The target was an ABM domain-containing protein from Halobacteria.

Target sequence: MADIVLTRQKVSDGKVPRLKEWMSEIQNREDEAIETLKGGMHAETAFLEHTEDGDFLVYYMKADDIEQAYKAFEDSPHEIDKEHKAVMRDVLETGENVGDFELLYHLSNPEQR

Starting antibody Fv, numbered sequentially along each chain: VH: QVQLQESGPGLVKPSETLSLTCTVSGFSIFFRAWHWVRQAPGKGLEWLGVIAQFKIEDYNTPFTSRLTISVDTSKNQFSLKLSSVTAADTAVYYCARRKGDAFPHWGQGTLVTVSS VL: EIVLTQSPDFQSVTPKEKVTITCRASQSVNNYLHWYQQKPDQSPKLLIKHASTLHSGIPSRFSGSGSGTDFTLTINSLEAEDAATYYCQQSYDKYTTFGQGTKLEIK

In silico complex, binder last:
């Protein structure tokens, strides 16, 4: 059974441009980024949420076992993952997930990949 | 469900380092934020600090020079070290997990007495 | 630092009464204000999140209201097991703080 997770983390004041630059760089290095998903991540999508209380990095993640995927990322030998950790330390205010989401349902079309 | 359990010496001498460990069970410590809160006898709750994802650390202002929070992912534990303690540091120490801005999960607490 | 000041510090109450506890913040915390109950020799227990959202498993006699700087916890028809100390907590900035506490005793 796949795990579905949504997280929400506040971006430090003035750091949105650096975050966007890094996210664009990930897309330009797509082959390298996709290699990191082999640790058990089916899909990973990042959004930037703008609110009156600040800007938030929102991640959607789907994995067979999200706890194992977290461990694979923590132990990752991939340079892009090390760079990602460094950027996150720079741009996130606390790194704390401030989201409180309940999954209601998840549908996948078996005819799409 | 998530269970948090504090452990460590209940008595610490003045000027020494108070060291506590929180063992997390039923839930992985990875990619989550872990807090320490204390309560002096007969007093209110005082937030000490947090270690979050990417090892981002934040400490309450009075403790920035004395407090270290760390994580040991291989043991599913996080720890507190408070240096140069005095009698004012006598308190019940709680580990806690924040979710959606609030603290729904707390350890049972452990009393640490600072005394000669 | 955002200071939270609770009122009253102590209140002696009779079962079945309505009890109101206030929390006043030194600056606006929007709705990032939470309430806890702590019974003697126990860990704090979350009651209310984001000013007014009842936490799962908490009896409906508890309710919260307010926004900005002024917040209220209400216990409708107090029960004996509600004798405890109550704390507010803000999560508006990264240096979370608690109020000094309000102790309720049963007469």
């Amino acid at each position: 059974m796949a795990d579905i997770v949504l997280t929400r983390q506040k971006v430090s004041d003035g750091k949105v441009p650096r975050l966007k630059e890094w996210m664009s760089e990930i897309q330009n290095r797509e082959d390298e980024a996709i290699e990191t998903l082999k640790g058990g991540m089916h899909a990973e999508t990042a959004f930037l949420e703008h609110t009156e209380d600040g800007d938030f990095l929102v991640y959607y993640m789907k994995a067979d076992d999200i706890e194992q995927a977290y461990k694979a990322f923590e132990d990752s030998p991939h340079e892009i993952d090390k760079e990602h950790k460094a950027v996150m330390r720079d741009v996130l205010e606390t790194g704390e997930n401030v989201g409180d989401f309940e999954l209601l349902y998840h549908l996948s079309n078996p005819e799409q990949r | 469900q998530v269970q948090l359990q504090e452990s460590g010496p209940g008595l610490v001498k003045p000027s020494e380092t108070l060291s506590l460990t929180c063992t997390v069970s039923g839930f992985s410590i990875f990619f989550r934020a872990w807090h320490w809160v204390r309560q002096a006898p007969g007093k209110g709750l005082e937030w000490l600090g947090v270690i979050a994802q990417f090892k981002i650390e934040d400490y309450n202002t009075p403790f920035t020079s004395r407090l270290t929070i760390s994580v040991d992912t291989s043991k599913n534990q996080f720890s507190l070290k408070l240096s140069s303690v005095t009698a004012a540091d006598t308190a019940v120490y709680y580990c806690a997990r924040r979710k959606g801005d609030a603290f729904p999960h707390w350890g049972q607490g452990t009393l640490v007495t600072v005394s000669s | 630092e955002i200071v939270l000041t609770q009122s009253p510090d102590f209140q002696s109450v009779t079962p079945k009464e309505k009890v109101t506890i206030t929390c006043r913040a030194s600056q606006s915390v929007n709705n990032y204000l939470h309430w806890y109950q702590q019974k003697p020799d126990q860990s704090p227990k979350l009651l209310i999140k984001h000013a007014s959202t009842l936490h799962s498993g908490i009896p409906s006699r508890f309710s919260g209201s307010g926004s900005g700087t002024d917040f209220t916890l209400t216990i409708n028809s107090l029960e004996a097991e509600d004798a405890a100390t109550y704390y507010c907590q803000q999560s508006y900035d990264k240096y979370t703080t608690f109020g000094q506490g309000t102790k309720l005793e049963i007469k």

All structures and binding effects described here, however plausible, were computed rather than measured.

## Mutant 1: VH position 52

Changing A to T at VH position 52, in CDR-H2, caused a large predicted loss in binding against the starting design, the first reference. The alanine had rested against target G95, whereas the mutant could not be placed reliably on the target. A branched side chain was probably too bulky so near the target's backbone.

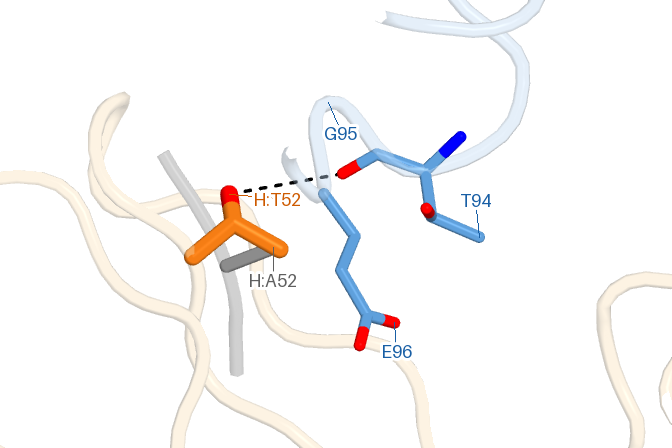
VH A to T at position 52, with the old side chain gray, the new one orange, and target T94, G95 and E96 blue. Each close-up shows one of several predicted models, with close polar atoms joined by dashes; a bond that most other predictions lack is treated as absent in the text.

## Mutant 2: VH positions 53 and 55

Q to F at VH position 53 and K to G at 55 together brought a large predicted loss. In the reference, VH Q53 hydrogen-bonded to target Q9, and VH K55 made a backbone hydrogen bond with target R89. No dependable binding mode remained. Phenylalanine lacks glutamine's hydrogen-bonding groups and glycine can loosen a loop, so either mutation could have been responsible.

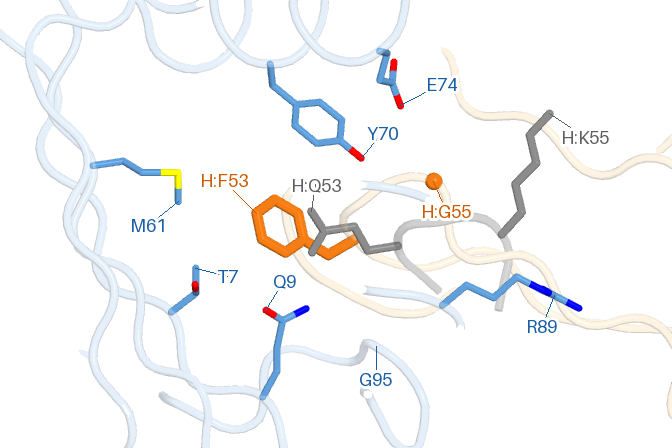
VH Q to F at position 53 and K to G at 55, with target residues including Q9, Y70 and R89.

## Mutant 3: VH position 31

F to I at VH position 31, in CDR-H1, left predicted binding about level and was not kept. The ring had touched target Y70 and F73; isoleucine reached only Y70. New contacts, from VH F54 to target R89 and VH T73 to target E74, may have compensated.

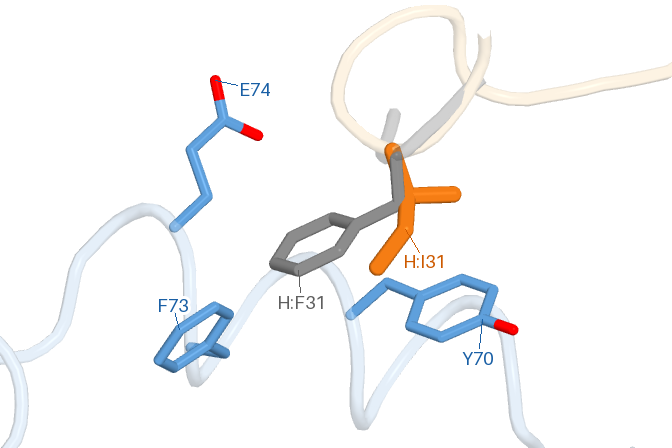
VH F to I at position 31, beside target Y70, F73 and E74.

## Mutant 4: VH position 54

With F to I at VH position 54, in CDR-H2, the predicted loss was large. The phenylalanine had nestled among target F73, K85, M88 and L92, and without it the complex was uncertain. Isoleucine is also hydrophobic, suggesting that this site needed the ring's reach or flat shape.

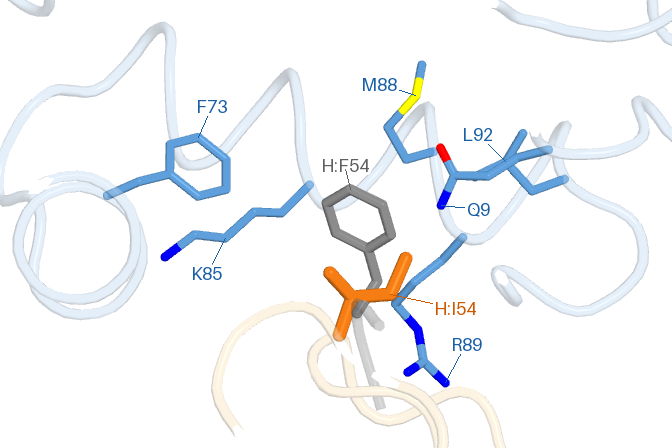
VH F to I at position 54, overlaid on the reference pose, with target residues including F73, M88 and L92.

## Mutant 5: VL position 94

Replacing K with T at VL position 94, in CDR-L3, produced a large predicted loss. The lysine had lain against target T94, a contact that the shorter threonine perhaps could not reach. The mutant gave no trustworthy structure in which to check this.

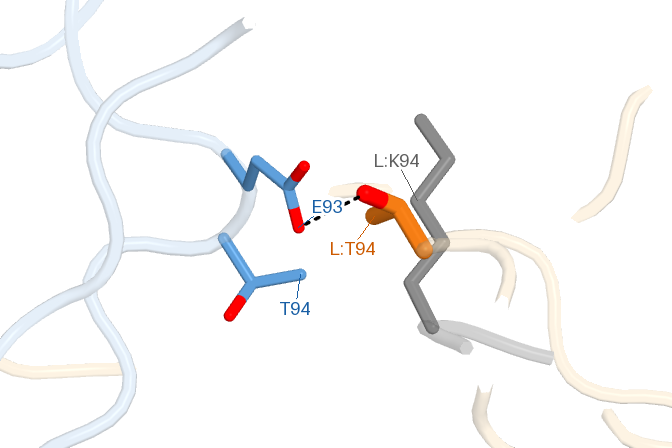
VL K to T at position 94, near target E93 and T94.

## Mutant 6: VH position 55

K to E at VH position 55 made no appreciable difference to predicted binding, and the reference stood. The backbone hydrogen bond to target R89 survived, but the new carboxylate sat near the like-charged target E74 without forming a salt bridge. Elsewhere, target D53 lost its hydrogen bond with VL N30 and its packing with VL Y32.

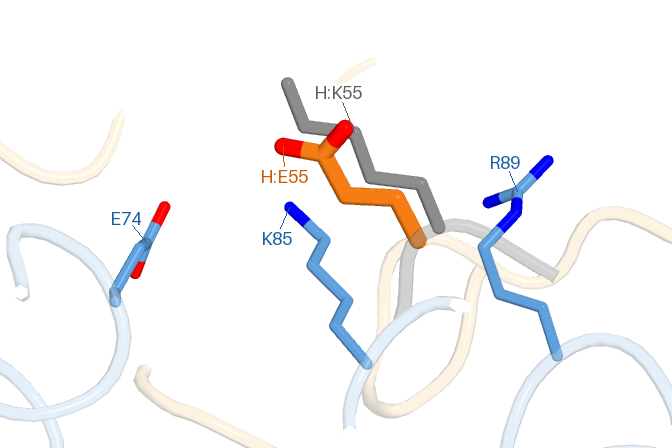
VH K to E at position 55, with target E74, K85 and R89.

## Mutant 7: VH position 55

K to D at VH position 55 gave a large predicted gain, and this mutant became the reference. Like glutamate, aspartate kept the backbone bond to target R89 and lay near target E74, but it also packed against target K85 and formed a salt bridge with it. The two acids carry the same charge, so the advantage probably came from where the shorter side chain held its carboxylate.

Contacts in CDR-H1 shifted too. VH F31 exchanged target F73 for I66 and E67, and the salt bridge of VH R32 moved from target E67 to E74.

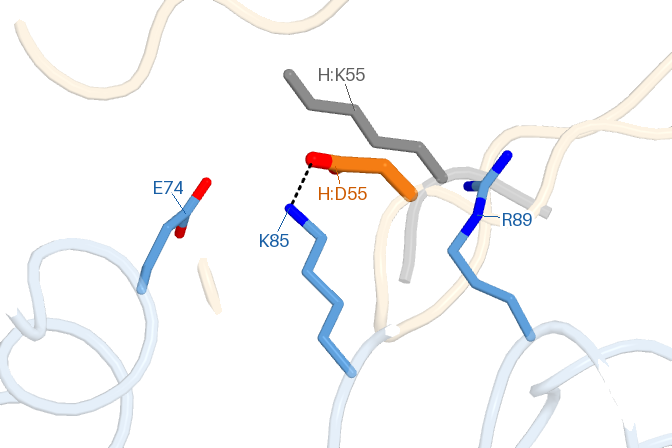
VH K to D at position 55, with target E74, K85 and R89.

## Mutant 8: VH positions 30 and 98

Pairing F to Y at VH position 30 with R to E at VH position 98 led to a large predicted loss. VH F30 had contacted target Y70, K71 and E74, while VH R98, in CDR-H3, had formed a salt bridge with target E96. No convincing complex emerged. Placing an acid opposite target E96 was the likelier cause, although neither mutation was tried alone.

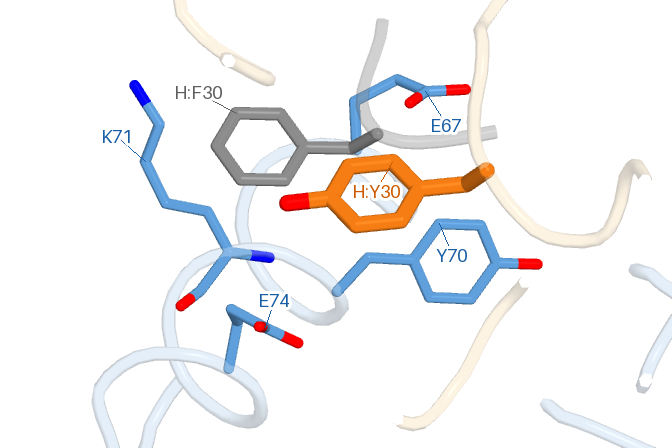
VH F to Y at position 30, beside target E67, Y70, K71 and E74.

## Mutant 9: VH positions 31 and 101

F to Q at VH position 31, combined with D to G at VH position 101, yielded neither a clear predicted gain nor a loss, and the pair was set aside. Glutamine kept the ring's contact with target Y70 but not those with I66 and E67. VH D101 had only grazed target V98, and glycine made no lasting contact. The hydrogen bond from VH S28 to target E67 and the packing of VL Y32 against target D53 also disappeared, suggesting some tolerance in these regions.

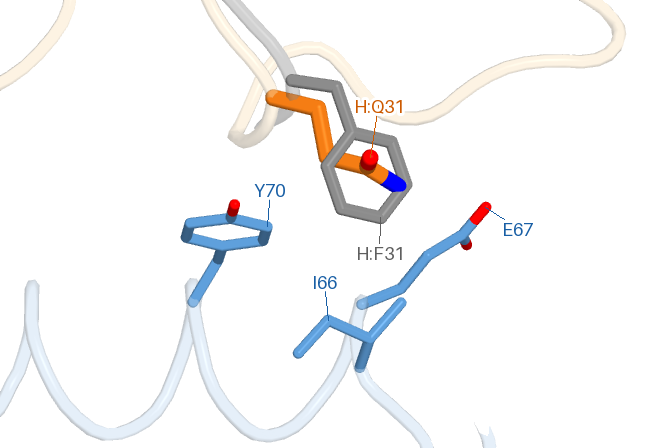
VH F to Q at position 31, near target I66, E67 and Y70.

## Mutant 10: VH position 99

After K to R at VH position 99, in CDR-H3, predicted binding was essentially unchanged, so lysine stayed. It had scarcely reached target D100, whereas arginine packed against that residue and formed a salt bridge. Meanwhile VH F54 lost a contact with target H84. That loss, or the cost of stripping water from the charges, may have offset the new bridge.

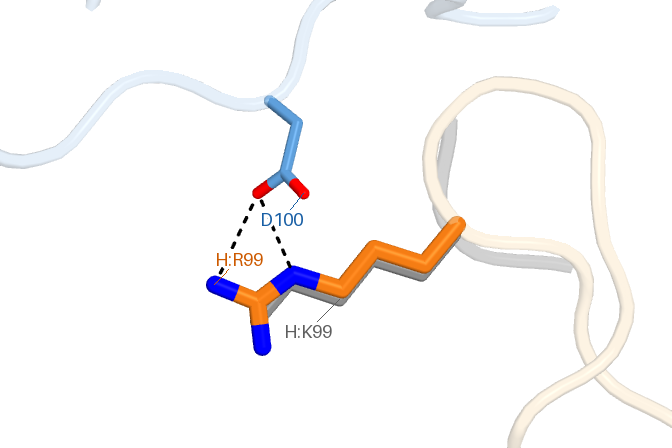
VH K to R at position 99, with target D100.

## Mutant 11: VH position 55

D to I at VH position 55 resulted in a large predicted loss. Isoleucine could not reproduce aspartate's salt bridge to target K85, and the antibody's placement became unreliable. A branched, nonpolar side chain was probably a poor match for these charged surroundings.

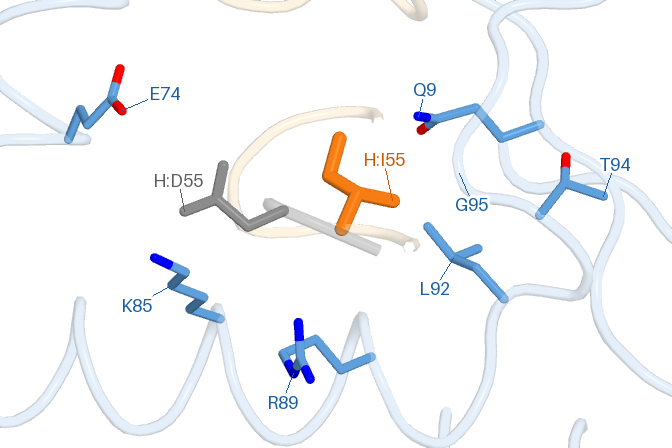
VH D to I at position 55, overlaid on the reference pose, with target residues including E74, K85 and R89.

## Mutant 12: VH position 54

Mutating F to S at VH position 54 incurred a large predicted loss. The reference ring contacted target F73, H84, K85, M88 and L92. Small, polar serine presumably left that space unfilled, and no well-defined complex was found.

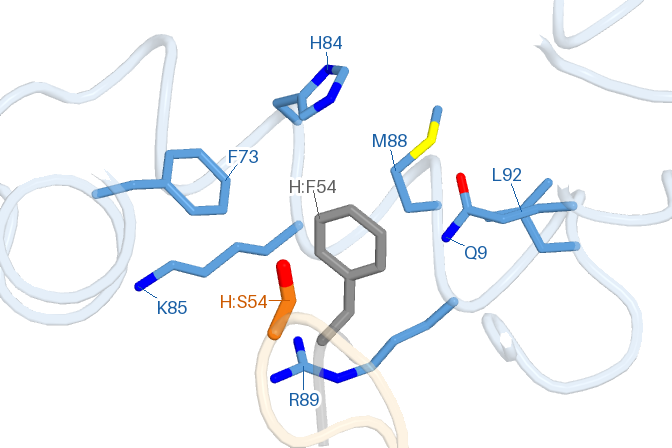
VH F to S at position 54, among target residues including F73, H84, M88 and L92.

## Mutant 13: VH position 54

For F to E at VH position 54, the outcome was a large predicted loss, with no credible bound arrangement. Although target K85 offered a positive charge nearby, glutamate probably could not replace the ring's broad contact with target F73, M88 and L92, and its charge would have been costly to bury.

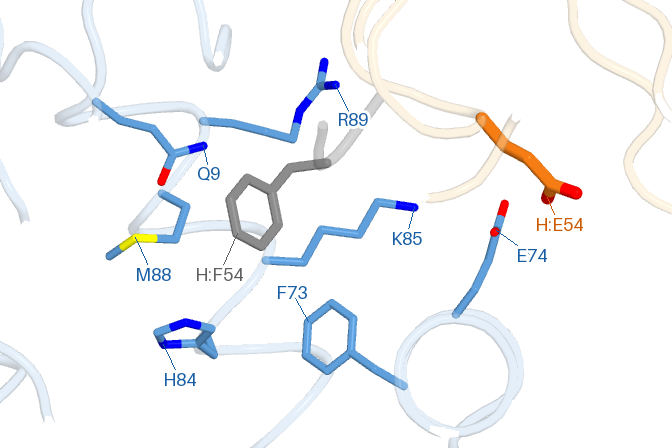
VH F to E at position 54, overlaid on the reference pose, with target residues including F73, K85 and M88.

## Mutant 14: VH position 54

F to Y at VH position 54 delivered a predicted gain and joined VH D55 in the reference. Tyrosine preserved the ring's contacts with target F73, H84, K85, M88 and L92, along with the backbone bond to target R89. VH K99 also settled against target D100. Retaining the ring plausibly preserved the fit, but the contacts did not show why the hydroxyl helped.

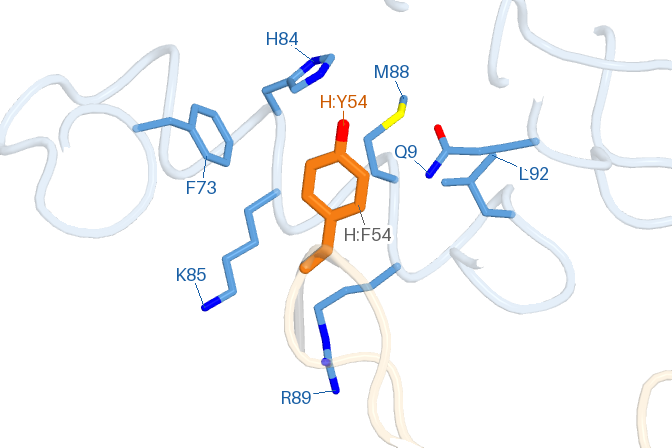
VH F to Y at position 54, among target residues including F73, H84, M88 and L92.

## Mutant 15: VH position 32

Exchanging R for T at VH position 32, in CDR-H1, gave a predicted loss and was not carried forward. In this reference the arginine only brushed target N97, and threonine found no stable partner. These sparse contacts did not explain the result, though longer-range attraction to the acidic target may have mattered.

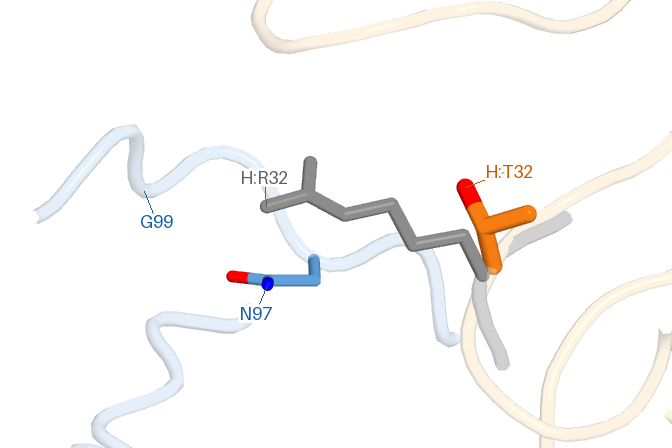
VH R to T at position 32, near target N97 and G99.

## Mutant 16: VH positions 33 and 58

A to S at VH position 33 and D to S at VH position 58 together produced a predicted gain, and both entered the reference. VH S33 retained alanine's packing against target E96 and added a hydrogen bond to it. VH position 58 remained in only glancing contact with target E93 and T94. Elsewhere, VH V50 came against target E96, while VH D55 lost its packing with target K85 but kept the salt bridge. The new hydrogen bond may have helped, as may removing an acid near target E93; their effects could not be separated.

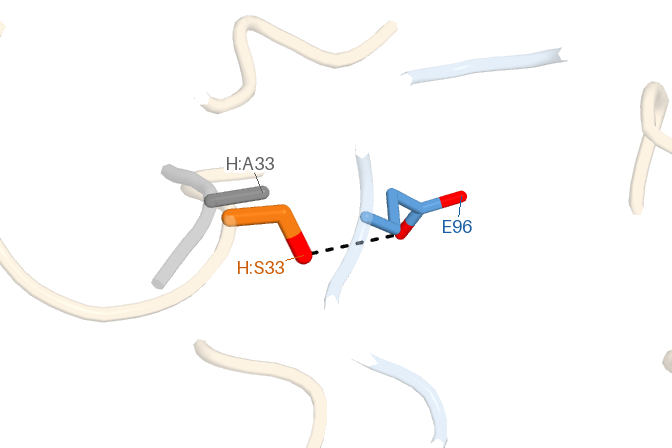
VH A to S at position 33, with target E96.

## The final design

Mutant 16 was the best design overall, with a large predicted gain over the start and a confidently modelled interface. Its mutations, all in VH, were A to S at position 33, F to Y at 54, K to D at 55 and D to S at 58.

Final sequence: VH: QVQLQESGPGLVKPSETLSLTCTVSGFSIFFRSWHWVRQAPGKGLEWLGVIAQYDIESYNTPFTSRLTISVDTSKNQFSLKLSSVTAADTAVYYCARRKGDAFPHWGQGTLVTVSS VL: EIVLTQSPDFQSVTPKEKVTITCRASQSVNNYLHWYQQKPDQSPKLLIKHASTLHSGIPSRFSGSGSGTDFTLTINSLEAEDAATYYCQQSYDKYTTFGQGTKLEIK

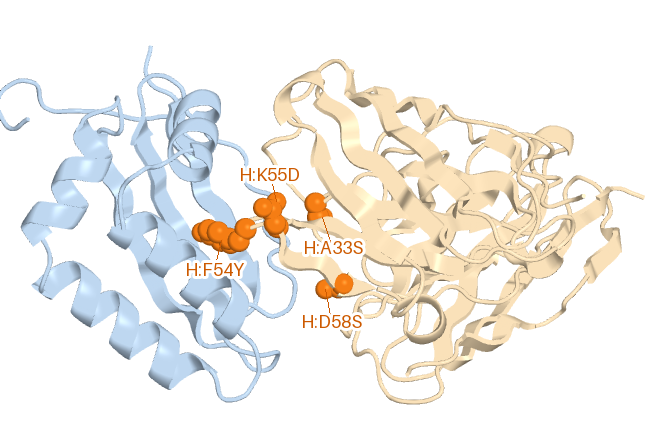
The whole final complex, with the target pale blue, the binder pale orange and side chains that differ from the start as orange spheres.

## What the predictions favored

The predictions favored an interface built around CDR-H2. VH position 54 needed an aromatic ring against target F73, H84, K85, M88 and L92, with tyrosine the best tried. VH position 55 did best with aspartate paired to target K85, and VH position 52 with small alanine against target G95. Around target E96, the preferred design offered hydrogen bonds from VH S33 and H35 and a positive charge from VH R98. Lysine at VL position 94 and arginine at VH position 32 each outperformed threonine, while VH positions 31 and 99 tolerated the replacements tried.

The changes to avoid were branching at VH position 52, a nonaromatic residue at 54 and isoleucine at 55. On the weaker evidence of double mutants, the predictions also argued against removing the hydrogen bond from VH Q53 to target Q9 or reversing the charge of VH R98.